# A minibinder for an Amborella trichopoda helical protein

The target is the bifunctional inhibitor/plant lipid transfer protein/seed storage helical domain-containing protein from Amborella trichopoda.

Target sequence: MAKNVVLFFTLIVLGSSIAQQTPQCQEMQREEMVRDLTPCLSYLTADVNSPDTLCCSGVQNVNAGANSRDMRQSICVCLKEVANGILNLKDDRAAALPGLCGVKLNIPISKSTDCTK

Starting binder sequence: MKEKKKEEALELIKELRRIVKQYKNLDSKPVINYEFLITYIEQQIKSGKPAGSIAEKLFDNLEEDEDVFKDEEDKENWKEAFAIAKQLYKLLNQ

Predicted structure:
């Protein structure tokens, strides 16, 4: 009976799962980020000249979730996806937003961020 | 105004959000754009602020995106979302 062969195949299959460790933006995480950044839309699309208190609270919430390397990388992917979903996003405003809110967000709000670094 | 009208609008938003999330499980710019617009309308309604022009933008975007959906299930979901967005637009612009 090939019991040892089955055990080896099982271990190989588990090892193959490691090859799928690309950073991803989970649906729940994206939904939360959309809710957090929705108050920023009018600033980001240039309908108003400055972010308001609700917008800046949302930026702080995004930053607060960035508490590990893995979380920062997934948030980076999510921010990239969310930024690409904002119609008429002004890139210079997205870049300036954390600073205007007094938030040291080490992850850019950008359509083109390299999230491998 | 009318608490009843606010409740009707929020119920339409709940259903519209449910349908939009079924388009694609993971991604796509049209889904995220709709998620932002729907959430924006919801937050305006809950804050007692006008949302009629945002609802018009949502309706216009759905109309423009009719041909973007290639899968038959997504096309059927689009028709349902479009009908609800029309109801929402009319309700908020009365």
């Amino acid at each position: 009976m090939a019991k040892n062969v089955v055990l080896f195949f099982t271990l190989i299959v588990l090892g193959s799962s490691i090859a799928q460790q690309t950073p991803q933006c989970q649906e729940m995480q994206r939904e939360e980020m959309v809710r957090d950044l929705t108050p920023c839309l009018s600033y980001l699309t240039a309908d108003v000249n400055s972010p308001d208190t609700l917008c800046c609270s949302g930026v702080q919430n995004v930053n607060a979730g960035a508490n590990s390397r893995d979380m920062r990388q997934s948030i980076c992917v999510c921010l990239k996806e969310v930024a690409n979903g904002i119609l008429n996003l002004k890139d210079d405003r997205a870049a300036a937003l954390p600073g205007l809110c007094g938030v040291k967000l080490n992850i850019p709000i950008s359509k083109s961020t390299d999230c491998t670094k | 105004m009318k608490e009843k009208k606010k409740e009707e609008a929020l119920e339409l938003i709940k259903e519209l959000r449910r349908i939009v999330k079924q388009y694609k499980n993971l991604d796509s710019k049209p889904v995220i754009n709709y998620e932002f617009l729907i959430t924006y309308i919801e937050q305006q309604i809950k804050s007692g602020k006008p949302a009629g022009s945002i609802a018009e933008k949502l309706f216009d975007n759905l109309e423009e995106d009719e041909d973007v959906f290639k899968d038959e299930e997504d096309k059927e979901n689009w028709k349902e979302a479009f009908a609800i967005a029309k109801q929402l637009y009319k309700l908020l612009n009365q």

All structures and binding outcomes described here are computed predictions, not measurements.

## Ile32Asp

Compared with the starting binder, Ile32Asp produces far looser predicted binding. Binder Ile32, on helix 2, rests against target Arg30, Glu81 and Gly85, whereas the aspartate design has no reliable bound arrangement. Losing a nonpolar surface and placing a negative charge near target Glu81 may both contribute. The starting binder remains the working design.

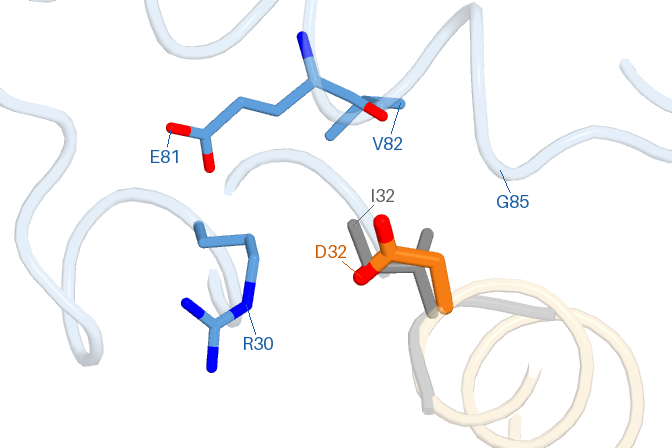
Ile32Asp is laid onto the earlier pose, with the old side chain gray, the new one orange, and target Arg30, Glu81, Val82 and Gly85 blue. The close-ups each come from a single predicted structure, whose polar contacts are dashed; the discussion ignores those that don't recur across predictions.

## Leu26Val

The Leu26Val design's modelled grip is looser than before. Neither side chain at this loop position makes a consistent target contact, and binder Ile32 and Asn33 even gain contacts with target Val82 and Leu87, respectively. The contacts do not explain the loss, and leucine stays.

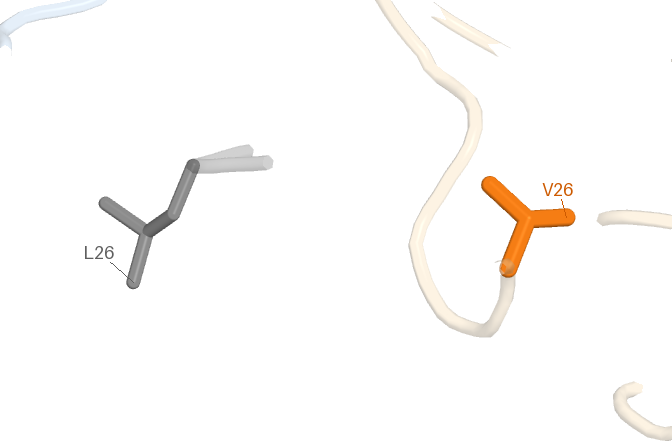
Leu26Val is shown with the old binder laid onto the new pose and no target residue close enough to draw.

## Lys21Phe

Lys21Phe is expected to weaken binding greatly. Binder Lys21, on helix 1, forms a salt bridge with target Glu31, while phenylalanine finds no lasting partner. Binder Glu35 also comes close to that glutamate, so repulsion may replace attraction. The change is dropped.

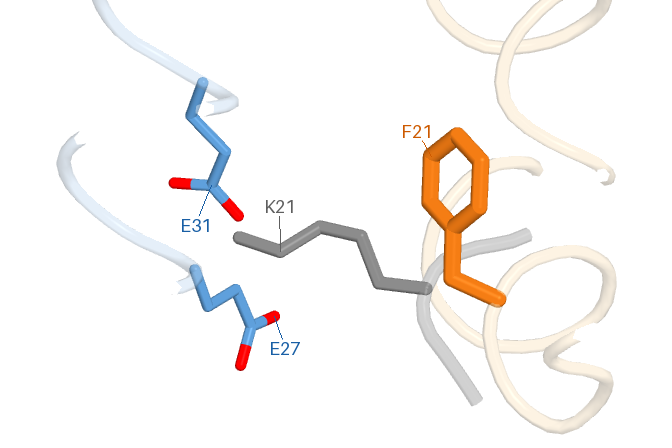
Lys21Phe is shown with target Glu27 and Glu31.

## Lys29His, Thr39Asn and Tyr40Ala

The prediction for Lys29His, Thr39Asn and Tyr40Ala together is a probable gain in affinity. All lie on helix 2. Histidine keeps the lysine's contact with target Asn84, and asparagine keeps the threonine's contact with target Thr38 but loses Arg35. The tyrosine lies against target Thr38 and Leu41, whereas alanine only grazes Thr38.

Removing the bulky ring may let the helix settle more comfortably, but no single change can take the credit. This becomes the working design.

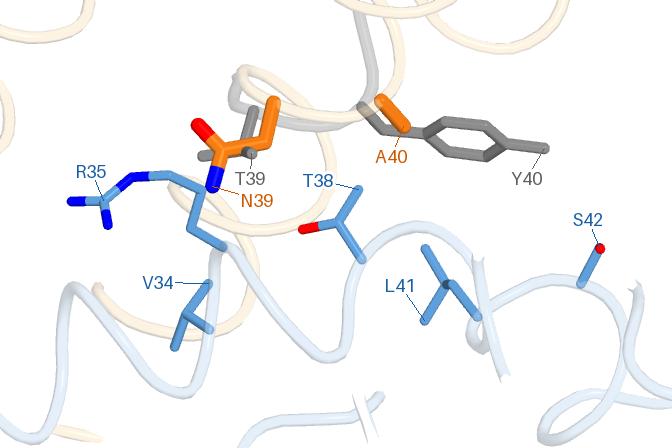
Thr39Asn and Tyr40Ala are shown with target Val34, Arg35, Thr38, Leu41 and Ser42.

## Lys21Ser, Asn33His and Asn61Leu

With Lys21Ser, Asn33His and Asn61Leu applied, predicted binding is roughly maintained. Serine gives up the salt bridge to target Glu31 and only brushes Glu27. Histidine preserves a hydrogen bond between the binder backbone and that of target Gly85, adding packing against Ile86 and Leu87 and a hydrogen bond to the Leu87 backbone.

The new leucine, on helix 3, meets target Leu87 more fully than asparagine does, and binder Lys57 pairs with target Asp47. These gains may offset the lost bridge. The working design is unchanged.

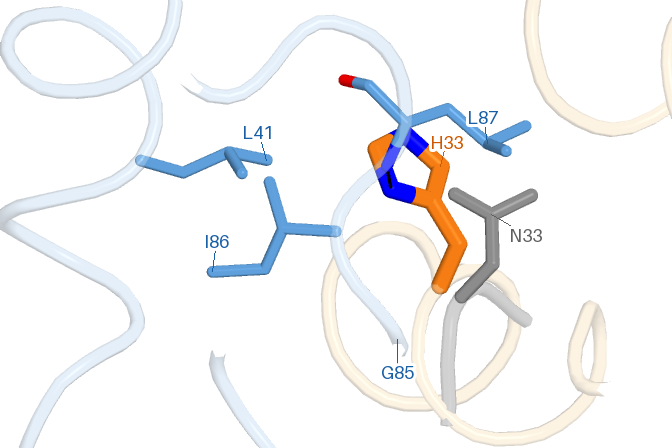
Asn33His is shown with target Leu41, Gly85, Ile86 and Leu87.

## Gln43Ser

Against the working design, Gln43Ser produces looser computed binding. Binder Gln43, on helix 2, leans on target Thr38. Serine makes no regular contact, probably because it is too short to reach. Glutamine stays.

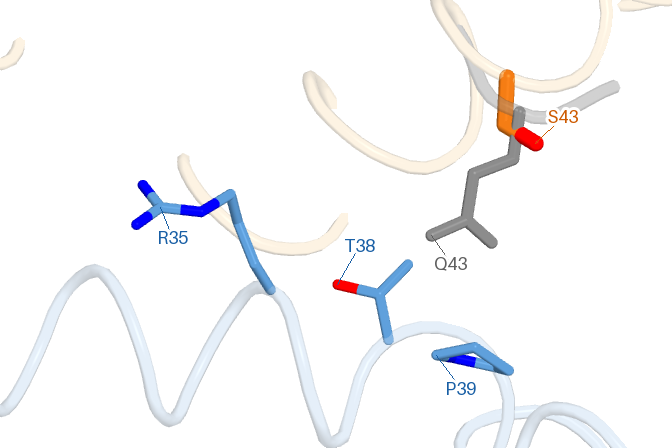
Gln43Ser is shown with target Arg35, Thr38 and Pro39.

## Glu35Met, Leu37Asn and Asn39Ile

The predicted grip of the design carrying Glu35Met, Leu37Asn and Asn39Ile is far looser than before. Along helix 2, methionine trades a salt bridge with target Arg30 for packing against Glu31 and Val34. The new asparagine loses the leucine's faint contact with target Leu41, while isoleucine spans target Val34, Arg35 and Thr38. Binder Arg17 also approaches the like-charged target Arg35.

Poorer electrostatics may outweigh the added packing, though the effects cannot be separated. None of the changes is kept.

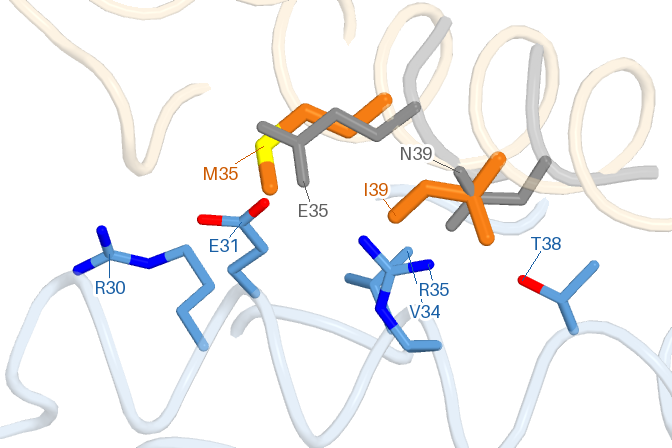
Asn39Ile and Glu35Met are shown with target Arg30, Glu31, Val34, Arg35 and Thr38.

## Asn61Ser

Asn61Ser is expected to improve binding. Both side chains at this helix 3 position merely skim target Leu87. Elsewhere, binder Leu26 settles against target Glu27, and binder Lys57 forms a salt bridge with target Asp47. The benefit may therefore be indirect, although the same bridge appears without a net gain in the design containing Asn61Leu. Ser61 joins the working design.

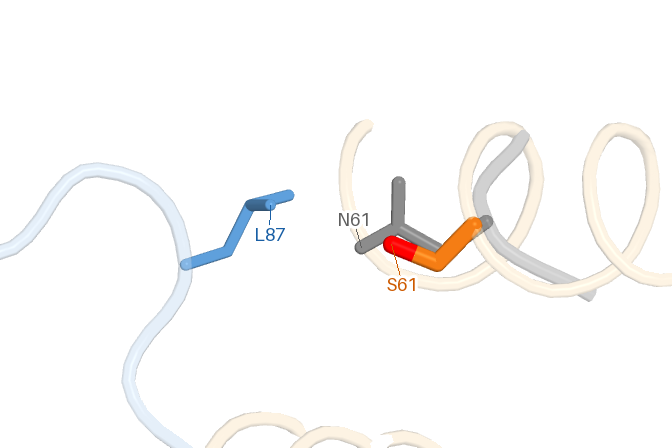
Asn61Ser is shown with target Leu87.

## Phe36Lys

For Phe36Lys, the prediction points to a large loss in affinity. Binder Phe36, on helix 2, nestles among target Val34, Leu37, Thr38, Leu41, Val82 and Ile86. With lysine, the binder cannot be placed with confidence. This mostly nonpolar pocket presumably suits an aromatic ring and offers little compensation for burying a charge. Phenylalanine stays.

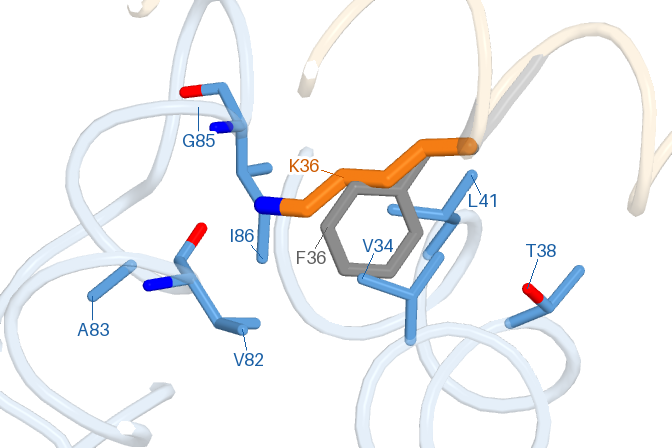
Phe36Lys is laid onto the earlier pose, among target residues including Val34, Leu41, Val82 and Ile86.

## Leu26Tyr, Ile32Thr and Asn33Arg

With Leu26Tyr, Ile32Thr and Asn33Arg applied, modelled binding is sharply reduced. Tyrosine loses the loop's contact with target Glu27. Threonine still touches target Gly85 and hydrogen-bonds to Arg30, but lacks the isoleucine's packing against Arg30 and Glu81. The new arginine fits more closely against target Gly85 and Leu87.

As with Ile32Asp, a polar residue at binder position 32 may be costly, though here it is not isolated. The changes are discarded.

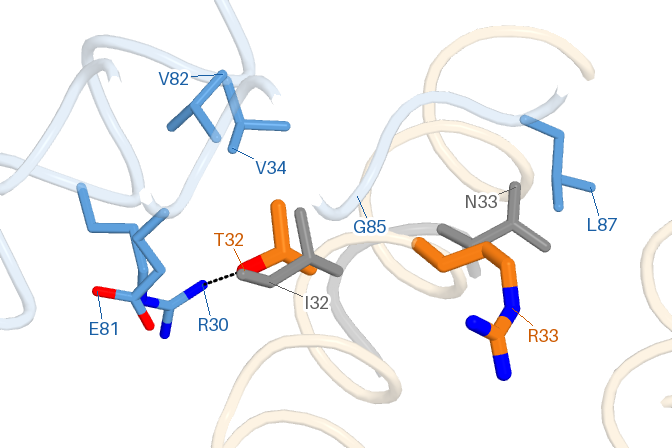
Ile32Thr and Asn33Arg are shown with target residues including Arg30, Glu81, Gly85 and Leu87.

## Lys21Glu

Relative to the working design, Lys21Glu produces looser predicted binding. The salt bridge with target Glu31 gives way to neighboring negative charges, which presumably repel. Charge is probably not the whole story, since neutral phenylalanine brings a larger loss in the starting binder. Lysine is retained.

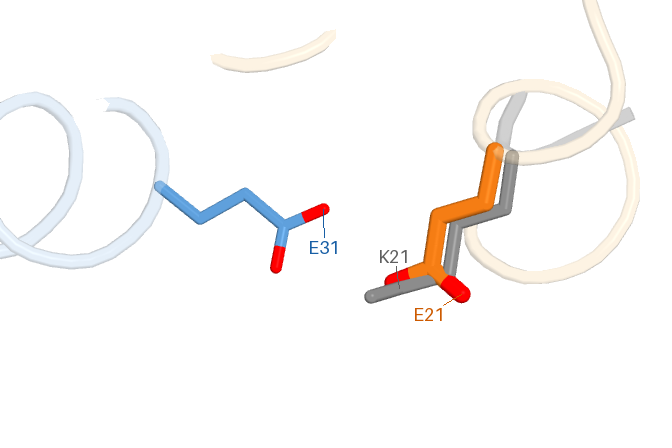
Lys21Glu is shown with target Glu31.

## Gln43Leu

The Gln43Leu design's computed grip is tighter than before. In the working design, binder Gln43 only grazes target Thr38, Pro39 and Leu54, whereas leucine sits against Pro39. A nonpolar side chain with more reach than serine plausibly suits the proline ring. Leu43 is carried forward.

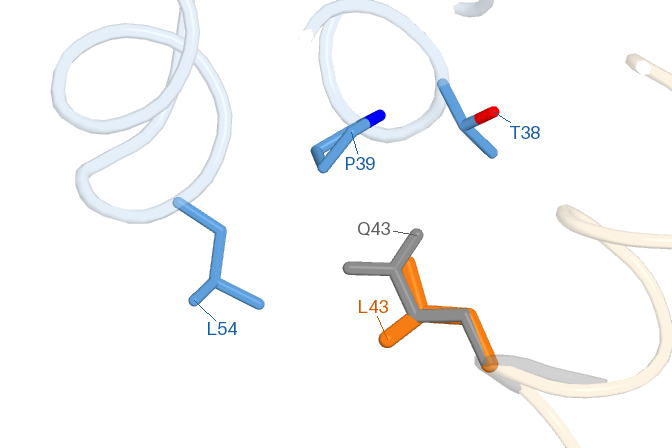
Gln43Leu is shown with target Thr38, Pro39 and Leu54.

## Ala40Thr

Ala40Thr is expected to weaken binding greatly. Both residues lightly touch target Thr38 and Leu41. Binder Glu35 gains a salt bridge to target Arg30, and binder Asn39 a hydrogen bond to target Thr38, so the contacts leave the loss unexplained. Threonine's branching near the backbone may suit the helix poorly. Alanine stays.

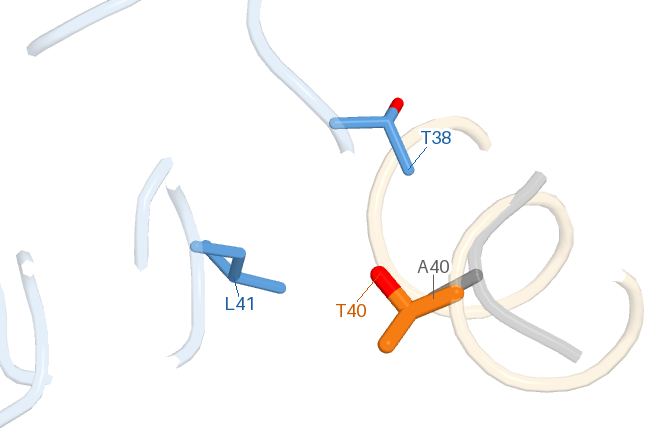
Ala40Thr is shown with target Thr38 and Leu41.

## Arg17Val

The prediction for Arg17Val is a probable loss in affinity. Neither residue at this helix 1 position consistently meets the target, and binder Glu35 again gains a bridge to target Arg30. These contacts offer no explanation. The change is dropped.

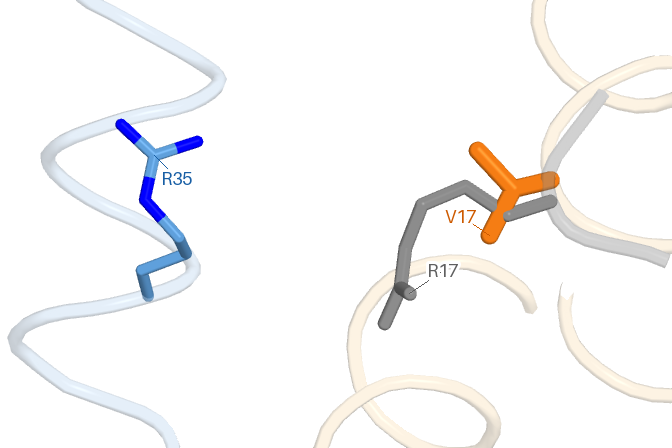
Arg17Val is shown with target Arg35.

## Arg17Trp, Phe36Asn and Ser61Met

With Arg17Trp, Phe36Asn and Ser61Met applied, predicted binding is severely reduced, and no dependable complex emerges. Of the binder residues replaced, only Phe36 makes substantial target contact. Putting a small polar amide in its pocket is the likeliest cause, though the other changes may contribute. None is kept.

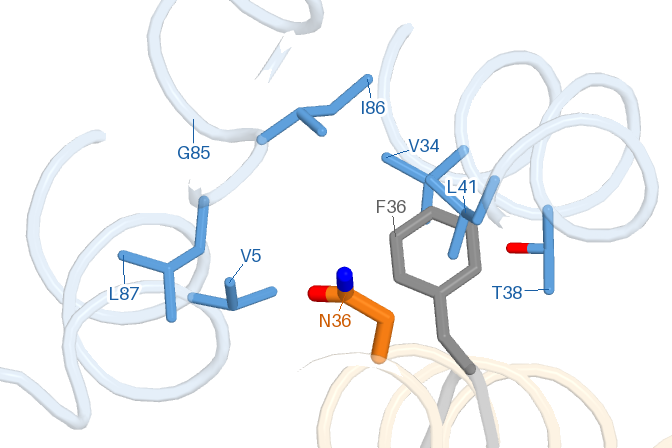
Phe36Asn is shown with target residues including Val34, Thr38, Leu41 and Ile86.

## Asp27Glu, Ile32Leu and Phe36Leu

Compared with the working design, Asp27Glu, Ile32Leu and Phe36Leu produce far looser modelled binding, and the binder's placement becomes uncertain. Binder Asp27 lies in a loop near target Glu81, and glutamate preserves its negative charge. Both leucines keep their positions nonpolar, which suggests that shape matters too, although no change is isolated. The working design stands.

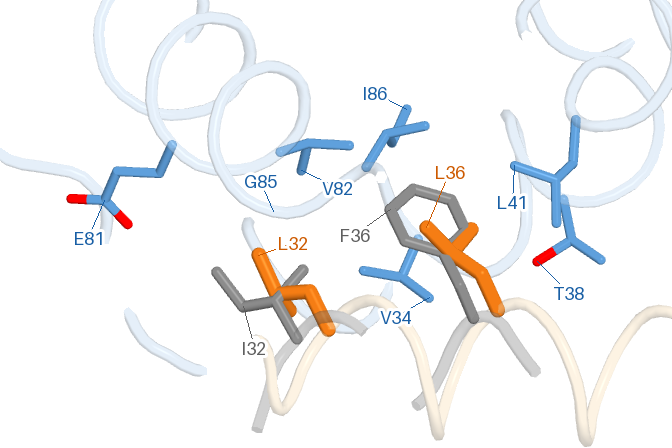
Phe36Leu and Ile32Leu are shown with target residues including Val34, Leu41, Glu81, Val82 and Gly85.

## Phe36Ser

The Phe36Ser design's predicted grip is far looser than before, with no trustworthy bound structure. Small, polar serine probably cannot fill the pocket lined by target Val34, Leu41, Val82 and their neighbors. Phenylalanine is retained.

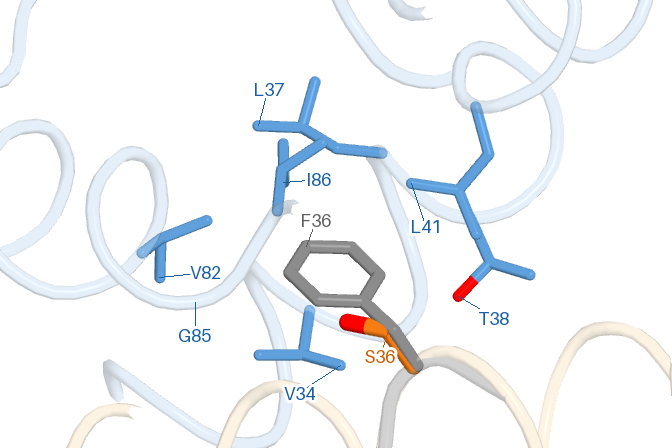
Phe36Ser is laid onto the earlier pose, among target residues including Val34, Leu37, Leu41, Val82 and Ile86.

## What the target wants from a binder

The best design overall carries Lys29His, Thr39Asn, Tyr40Ala, Gln43Leu and Asn61Ser. It is predicted to bind far better than the starting binder, through a confidently modelled interface.

Final binder sequence: MKEKKKEEALELIKELRRIVKQYKNLDSHPVINYEFLINAIELQIKSGKPAGSIAEKLFDSLEEDEDVFKDEEDKENWKEAFAIAKQLYKLLNQ

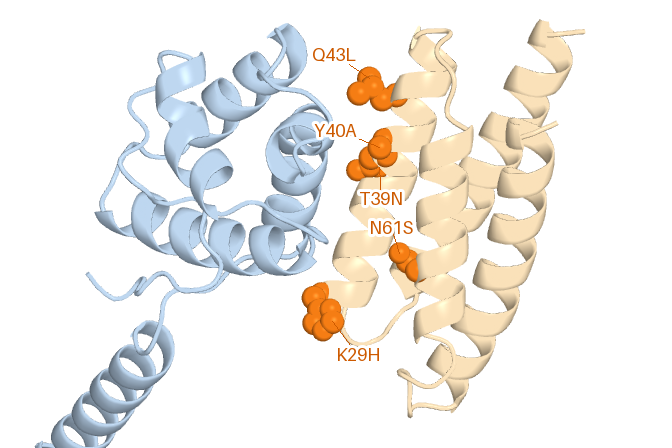
The final complex shows the target in pale blue, the binder in pale orange and the changed side chains as orange spheres.

The predictions favor a nonpolar center on binder helix 2: aromatic Phe36 in the target's hydrophobic pocket, and Ile32 against target Arg30, Glu81 and Gly85. Every design that replaces either fares far worse, even one using leucines.

Around that center, they favor a positive binder Lys21 opposite target Glu31, a nonpolar binder Leu43 against target Pro39, and a small serine at binder position 61, accompanied by a bridge from binder Lys57 to target Asp47. Binder His29, Asn39 and Ala40 are favored as a group.

On the binder, the predictions argue against glutamate or phenylalanine at position 21, threonine at 40 and serine at 43. They also disfavor valine at 17 and 26, so a residue without a consistent target contact is not necessarily free to change.